How does a small helical protein cover a surface where greasy side chains sit among backbone groups, amides and charges? Burying the nonpolar parts is generally favorable, but a polar group that loses its water needs a new partner. That is the problem posed by our target, a prolyl 4-hydroxylase alpha subunit Fe(2+) 2OG dioxygenase domain-containing protein from a viral metagenome.

Here is the target: MEKIIVQDNFLNQDELKKCIDIINSNSWKWGHSSTGSRSDNQFWVMDLFDNEYFSKDIKNVIEKHFSKKFKITRLYVNAHTYGQDGSYHTDSENPNNYSFCLYLTNIKEENIETAGGHLFFKFPELNYKIGYEPKFNRGIFFPSNYIHKATSFSRYIMDLRICVAWKLEEIL

The starting binder has 64 residues and two helices: SIYEEIWRANSLKHYKQFIKQHQKIYDRIKKQAKKNGLSEEDKKQLKQIKFPIERYKEMVKRYL

Predicted structure:
Amino acid sequence: MEKIIVQDNFLNQDELKKCIDIINSNSWKWGHSSTGSRSDNQFWVMDLFDNEYFSKDIKNVIEKHFSKKFKITRLYVNAHTYGQDGSYHTDSENPNNYSFCLYLTNIKEENIETAGGHLFFKFPELNYKIGYEPKFNRGIFFPSNYIHKATSFSRYIMDLRICVAWKLEEIL
Amino acid sequence: SIYEEIWRANSLKHYKQFIKQHQKIYDRIKKQAKKNGLSEEDKKQLKQIKFPIERYKEMVKRYL
Repeated sequence: MEKIIVQDNFLNQDELKKCIDIINSNSWKWGHSSTGSRSDNQFWVMDLFDNEYFSKDIKNVIEKHFSKKFKITRLYVNAHTYGQDGSYHTDSENPNNYSFCLYLTNIKEENIETAGGHLFFKFPELNYKIGYEPKFNRGIFFPSNYIHKATSFSRYIMDLRICVAWKLEEIL
Repeated sequence: SIYEEIWRANSLKHYKQFIKQHQKIYDRIKKQAKKNGLSEEDKKQLKQIKFPIERYKEMVKRYL
């Protein structure tokens, strides 16, 4: 948990608009899951690996912010609606791998405290979990071997929970 | 904020797309079930899409 970095207001206004416009002009695909199993809960995904704005321009923003160089191993955006929780998993067991989650969540900031939809981390030595709200324009950077899951918003929230995920390998 | 307005303006498009894809999956499973019966895998997939379809339809009505 000491290596979980939260950065609010991560993108500037032009970067936000561009990211949102790209997502709004693309097509969602059903069937993504935390583990890749069809028996796991499923939710929506857009593969963004070949989108240069996300894979080059925003990657440069991430690299400057954390003072590291990265290779992208996976890149996509998820949307979750009510009941479409992920399951606890790791993204990689490689200690040189990191995950960066950028929330473009479609909900008013004043509603975030009651909406749910936390990113939860689980540590074997703790008897509790640690949750982070998916605030609009919040970046969360963490080691890919940390056990985590996304959760959906409460049944009263009809808005989309939107998270862009970069799976990164540090280049020395 | 302006981003809330941008997302709200595109919400109808997203929910219509969700409905269309879930309906397509439902129709495929229904046709397959007539030929081969409903498998346990198909039951699980139907469970995951049936409830969201109803909620997405409600969202579309809200934006009309």

All structures are computed, and effects on binding are judged by a model's score for the interface, with nothing measured. Every mutation is in the binder, and each mutant is compared with the reference, the best design up to that point.

What happens when two glutamines in helix 1 become hydrophobic, in Q17→L/Q21→F? Predicted affinity falls steeply, and the starting design remains the reference. There, both glutamines hydrogen-bond to the backbone of target W28, while Q21 also bonds to the backbone of target W30 and lies against W44. Leucine and phenylalanine side chains cannot make such bonds, which may explain the loss. However, the mutant cannot be placed reliably on the target, and the two mutations are not separated.

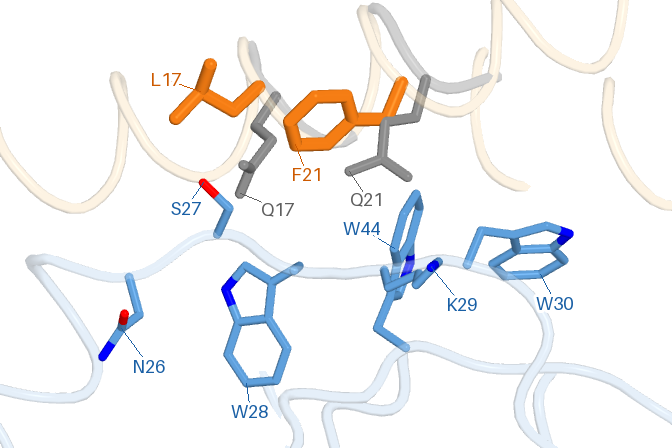
Q17→L/Q21→F laid onto the earlier pose, with old side chains in gray, new ones in orange, and target residues including W28, W30 and W44 in blue. Throughout, dashed lines are the polar contacts of just the one model drawn; the discussion ignores those that don't recur across predictions.

Does one extra methylene in helix 1 matter, as in N10→Q? It does: this is a poorer predicted binder, and it is dropped. Both amides rest against target N24, so the contacts do not explain the difference.

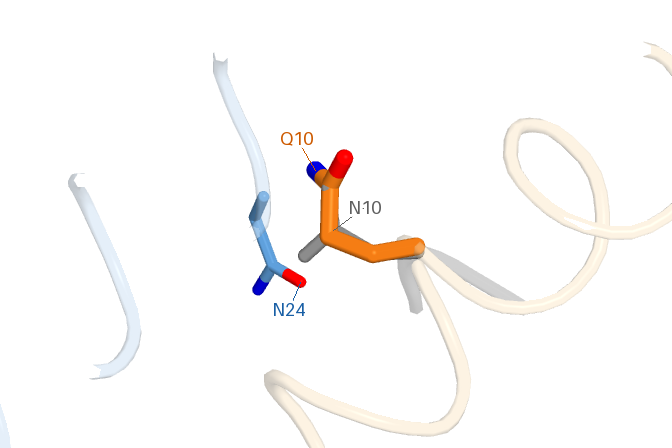
N10→Q beside target N24.

What about a mutation in each helix, H22→L/P52→Q? Predicted affinity rises, and this mutant becomes the reference. L22 lies against target W30 and W44 as the histidine did, but offers those rings a wholly nonpolar surface. In helix 2, the proline only grazed target Q84, whereas Q52 rests against it and hydrogen-bonds to target T81 and the backbone of Y82. Removing proline may also steady the helix. Either mutation could account for the gain, which comes even though binder Q17 and Q48 lose bonds to the target backbone.

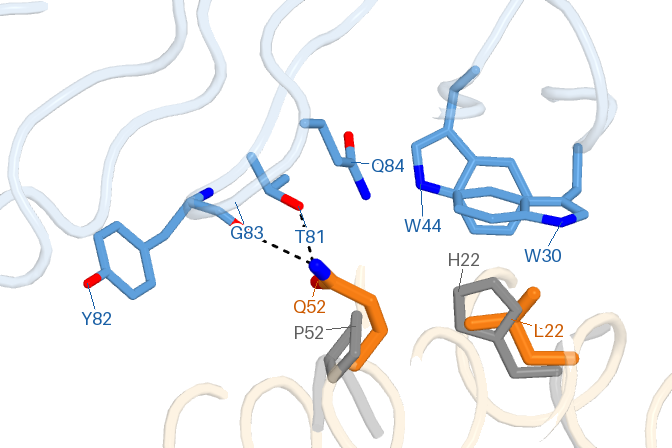
H22→L/P52→Q with target W30, W44 and T81 through Q84.

How does helix 2 take a smaller hydrophobic residue, F51→V? The mutant is inferior by the score and is set aside. The phenylalanine ring leans on target Y82, while valine makes no lasting contact with the target. It is probably too short to reach, and its branched side chain is also less suited to a helix.

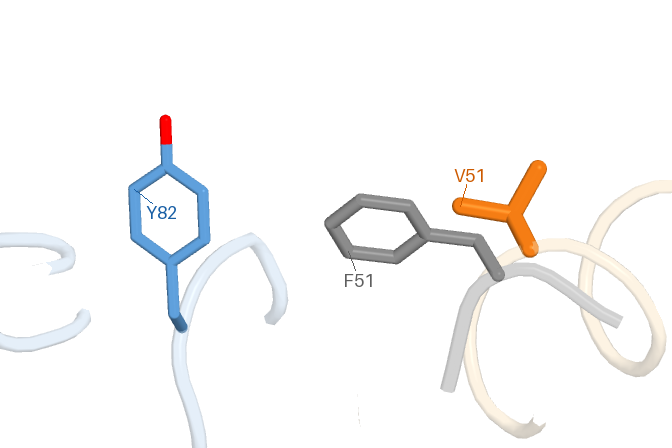
F51→V beside target Y82.

What follows from N10→G/D42→I? Predicted affinity falls, so the reference stands. In helix 1, glycine keeps only a trace of the contact with target N24; in helix 2, isoleucine gives up a salt bridge to target R38. Either loss, or the flexibility of glycine, could be responsible.

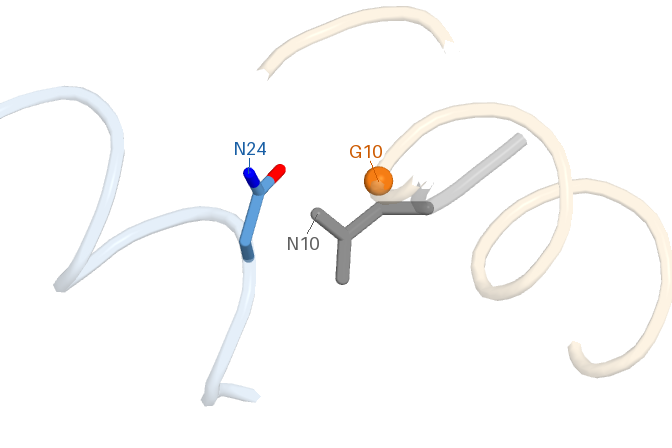
N10→G beside target N24.

Suppose helix 1 carries K13→R/F18→S: what then? Predicted affinity is about the same, and neither mutation is kept. Arginine preserves the lysine's bond to the backbone of target N24. F18 touches target W28, W44 and L160, and serine retains only W44. Neighboring binder residues rearrange, with H14 reaching target W44 and Y15 reaching T81, but the contacts do not clearly explain why losing the ring is tolerated.

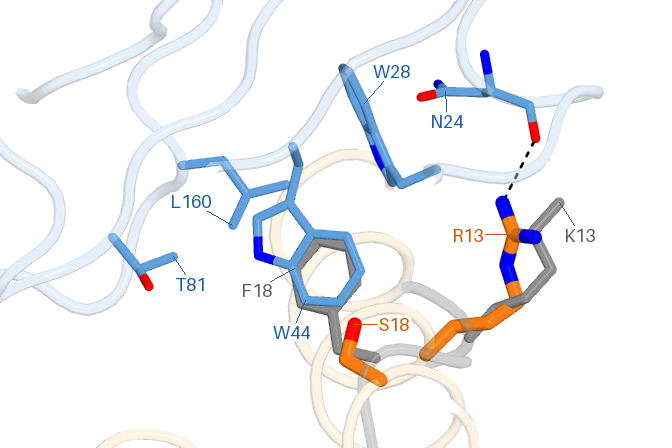
K13→R/F18→S with target N24, W28, W44, T81 and L160.

What does exchanging a charge for a ring in helix 2, R55→Y, do? It gives a better predicted binder, our new reference. Like the arginine, Y55 lies against target Y82 and R155 and bonds to the R155 backbone, although a bond to the I157 backbone is lost. A neutral ring plausibly suits a spot between an aromatic residue and a positive charge better than another positive charge does. Shifts along helix 1 may contribute too: binder R8 gains a salt bridge to target D159 and S11 meets target M158, while N10 and K13 lose contacts with target N24.

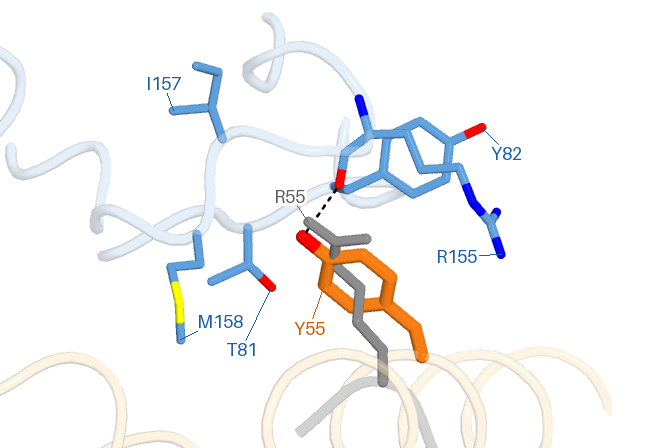
R55→Y among target Y82, R155, I157 and M158.

How does S11→Y/Q17→D, in helix 1, compare? It is about level by the score, and the reference stays. Y11 extends the serine's contact with target M158 to D159 and L160, while neither residue at position 17 holds a steady contact. The added surface may be offset by the loss of binder R8's salt bridge and of Q21's bond to the target W30 backbone.

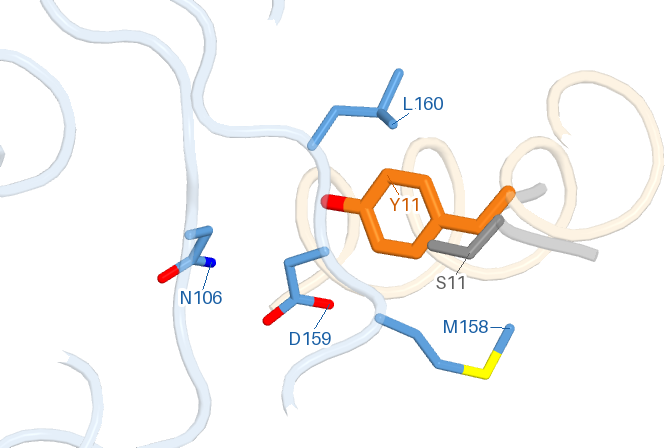
S11→Y near target M158, D159 and L160.

What if an aromatic residue in each helix shrinks, in W7→T/Y56→H? The result is a poorer predicted binder, which is not retained. W7 nestles among target I20, I23, N24, N106 and I162, whereas threonine merely brushes N106 and D159. Y56 hydrogen-bonds to target W44, T81 and Q84, and histidine keeps only the bond to T81. Lost burial and lost hydrogen bonds are both plausible causes, and this pair cannot distinguish them.

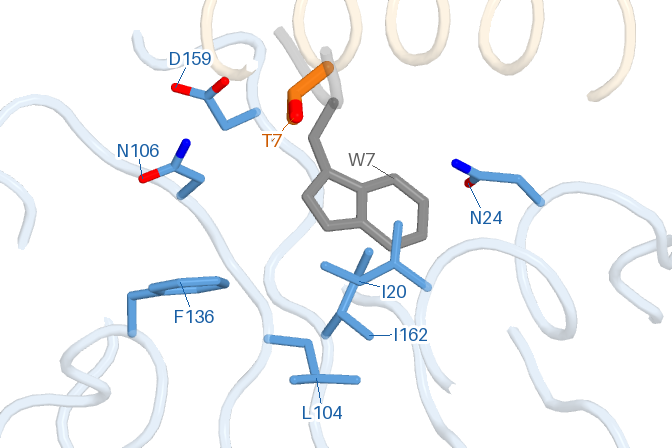
W7→T with target I20, N24, N106, D159 and I162.

What is the effect of turning an amide into an acid in helix 2, Q48→E? Predicted affinity falls sharply, and the glutamine stays. Q48 fits against target W30, N41 and Q42, bonding to N41 and the Q42 backbone, but E48 keeps no stable contact. Glutamate has nearly the same shape, yet it is charged and cannot donate a hydrogen bond. The likely lesson is that this site needs a neutral donor, and nearby target D40 may also repel an acid.

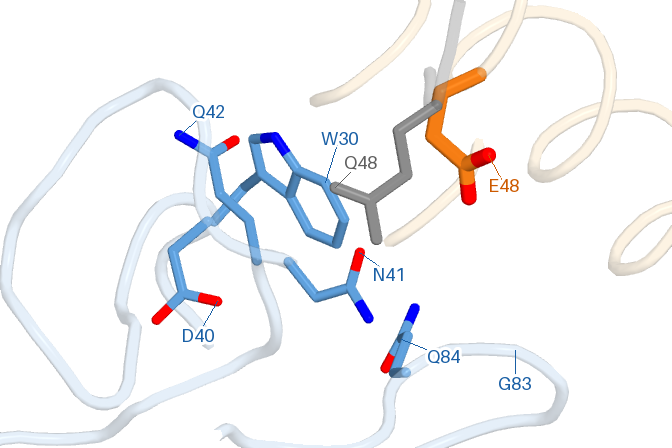
Q48→E with target W30, D40, N41 and Q42.

Where does H14→I/Q45→E land? Predicted affinity hardly moves, so we keep the reference. In helix 1, isoleucine takes over the histidine's contact with target L160. In helix 2, Q45 bonds to target R38, and E45 bonds to Q42 instead, perhaps an even trade.

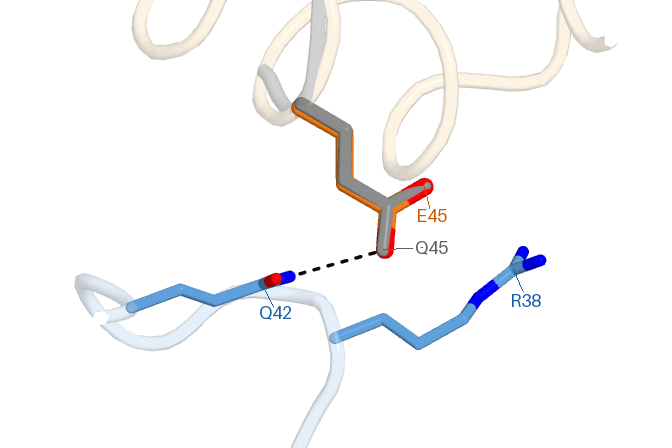
Q45→E with target R38 and Q42.

What does S11→Y do alone? It yields a comparable predicted binder and is not adopted. Here the tyrosine contacts only target M158, just as serine does. With or without the mutation at position 17, extra bulk at this spot brings no evident benefit.

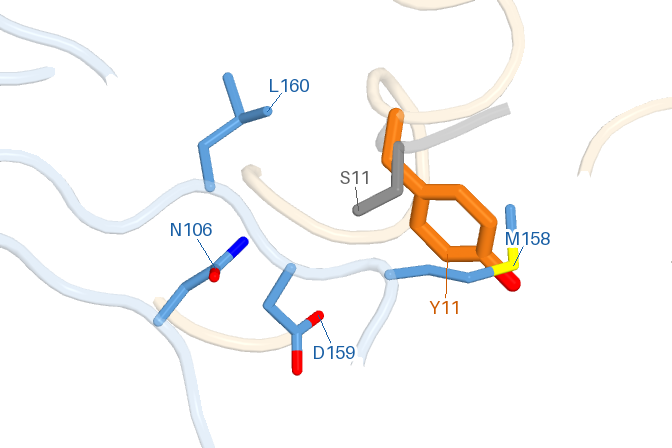
S11→Y alone, near target N106, M158, D159 and L160.

How does Y3→D/K44→R fare? The score is about the same, and the reference is unchanged. Near the start of helix 1, aspartate abandons the tyrosine's contacts with target K17, I20 and F136. In helix 2, R44 stays against target S39 and adds a bond to its backbone. The effects may cancel, or both may be small.

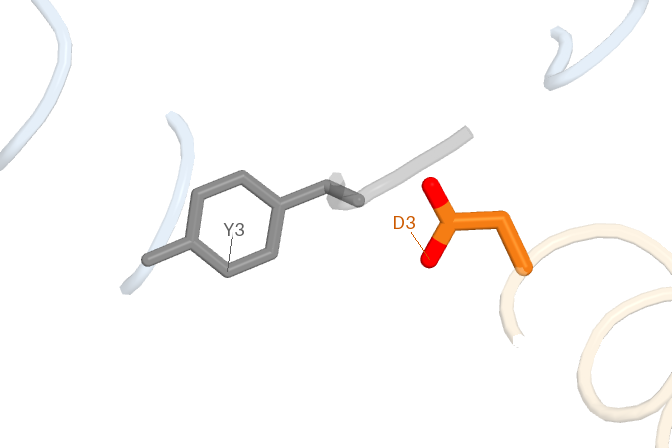
Y3→D, with the old binder laid onto the new pose and no target residue close enough to draw.

Does a charge at the tip of helix 1, I2→D, make a difference? Predicted affinity holds steady, and the mutation is left behind. Neither side chain engages the target. Binder R8 loses its salt bridge to target D159, suggesting that this pairing is dispensable.

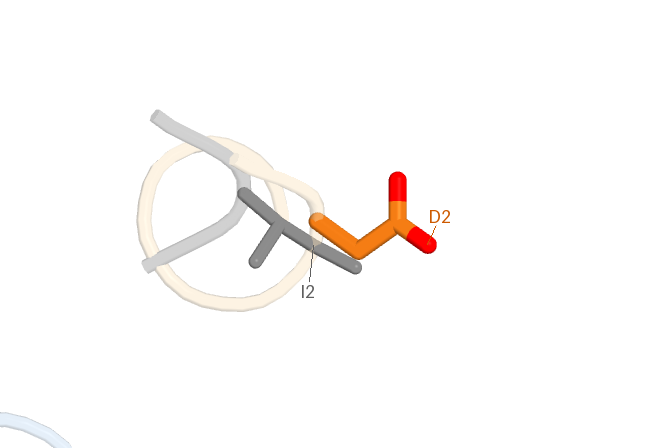
I2→D, with no target residue near enough to show.

What about a proline within helix 1, K24→P? This mutant roughly ties with the reference by the score and does not replace it. Position 24 has no persistent target contact in either form. Proline usually strains a helix, so the tie is no assurance about folding.

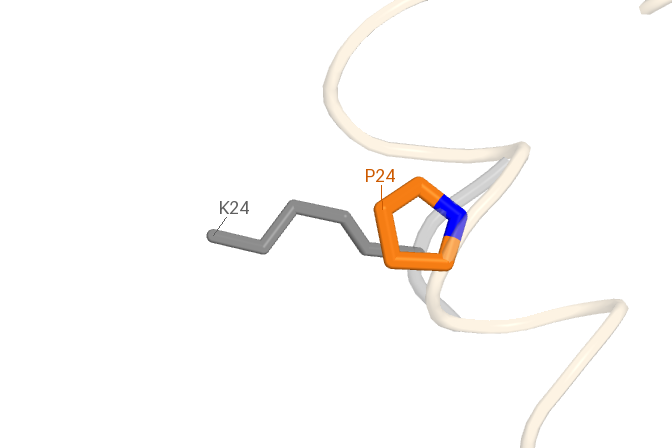
K24→P, with no target residue within drawing range.

What comes of placing a ring in helix 2 with K44→Y? Predicted affinity is essentially unchanged, and lysine is retained. Tyrosine keeps the contact with target S39, reaches D40 and hydrogen-bonds to N41. Meanwhile binder Q45 loses its bond to target R38, which may offset those additions.

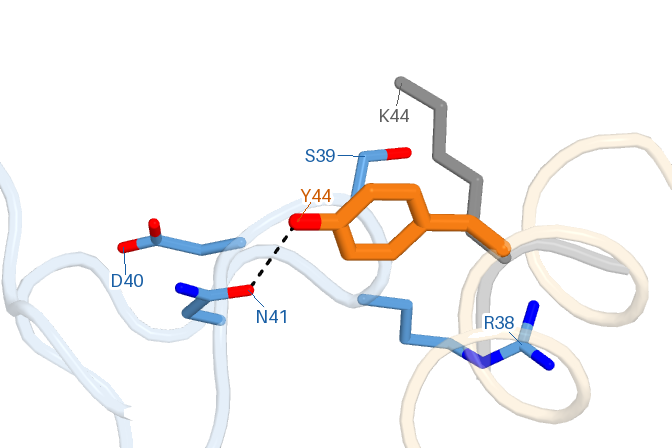
K44→Y along target R38, S39, D40 and N41.

How does helix 2 respond to E58→I? The mutant is a similar predicted binder, so the reference holds. Glutamate forms a salt bridge with target R155, and isolatine finds no regular partner. That bridge appears to add little, as is common when water competes for the charges.

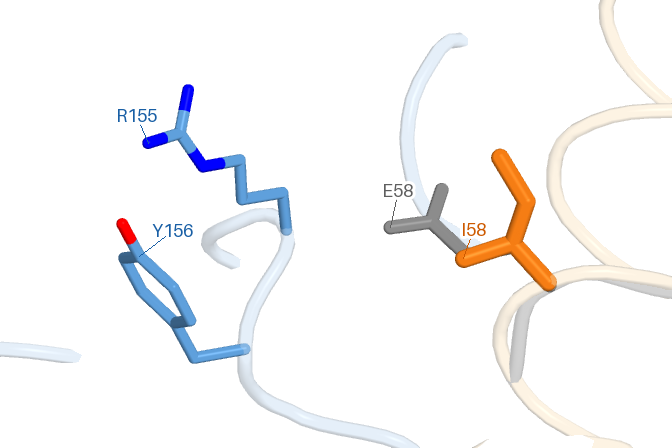
E58→I near target R155 and Y156.

The best design overall carries H22→L/P52→Q/R55→Y and is a far better predicted binder than the start: SIYEEIWRANSLKHYKQFIKQLQKIYDRIKKQAKKNGLSEEDKKQLKQIKFQIEYYKEMVKRYL

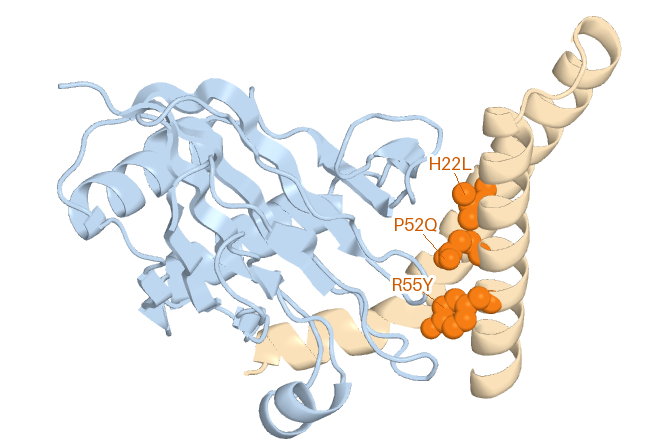
The whole final complex, with the target pale blue, the binder pale orange, and the side chains from H22→L/P52→Q/R55→Y as orange spheres.

So what does this target want? The clearest predictions, from single mutations, favor a neutral amide at binder position 48 beside target N41 and Q42, and aromatic rings at 51 and 55 around target Y82. They also prefer asparagine to glutamine at 10, for unclear reasons. Paired mutations give less certain support for leucine at 22 against target W30 and W44, tryptophan at 7 among the target's isoleucines, glutamine at 21 to meet the target backbone, and Q52 and Y56 to hydrogen-bond along the target loop from T81 to Q84.

The predictions argue against an acid at 48 or a small side chain at 51. As pairs, they disfavor hydrophobic residues at 17 and 21, smaller residues at 7 and 56, and glycine at 10 with loss of the acid at 42. Extra bulk at 11 or 44 earns nothing evident. What they favor is nonpolar cover for the target's rings, with well-placed neutral hydrogen-bonding partners for the polar groups between them.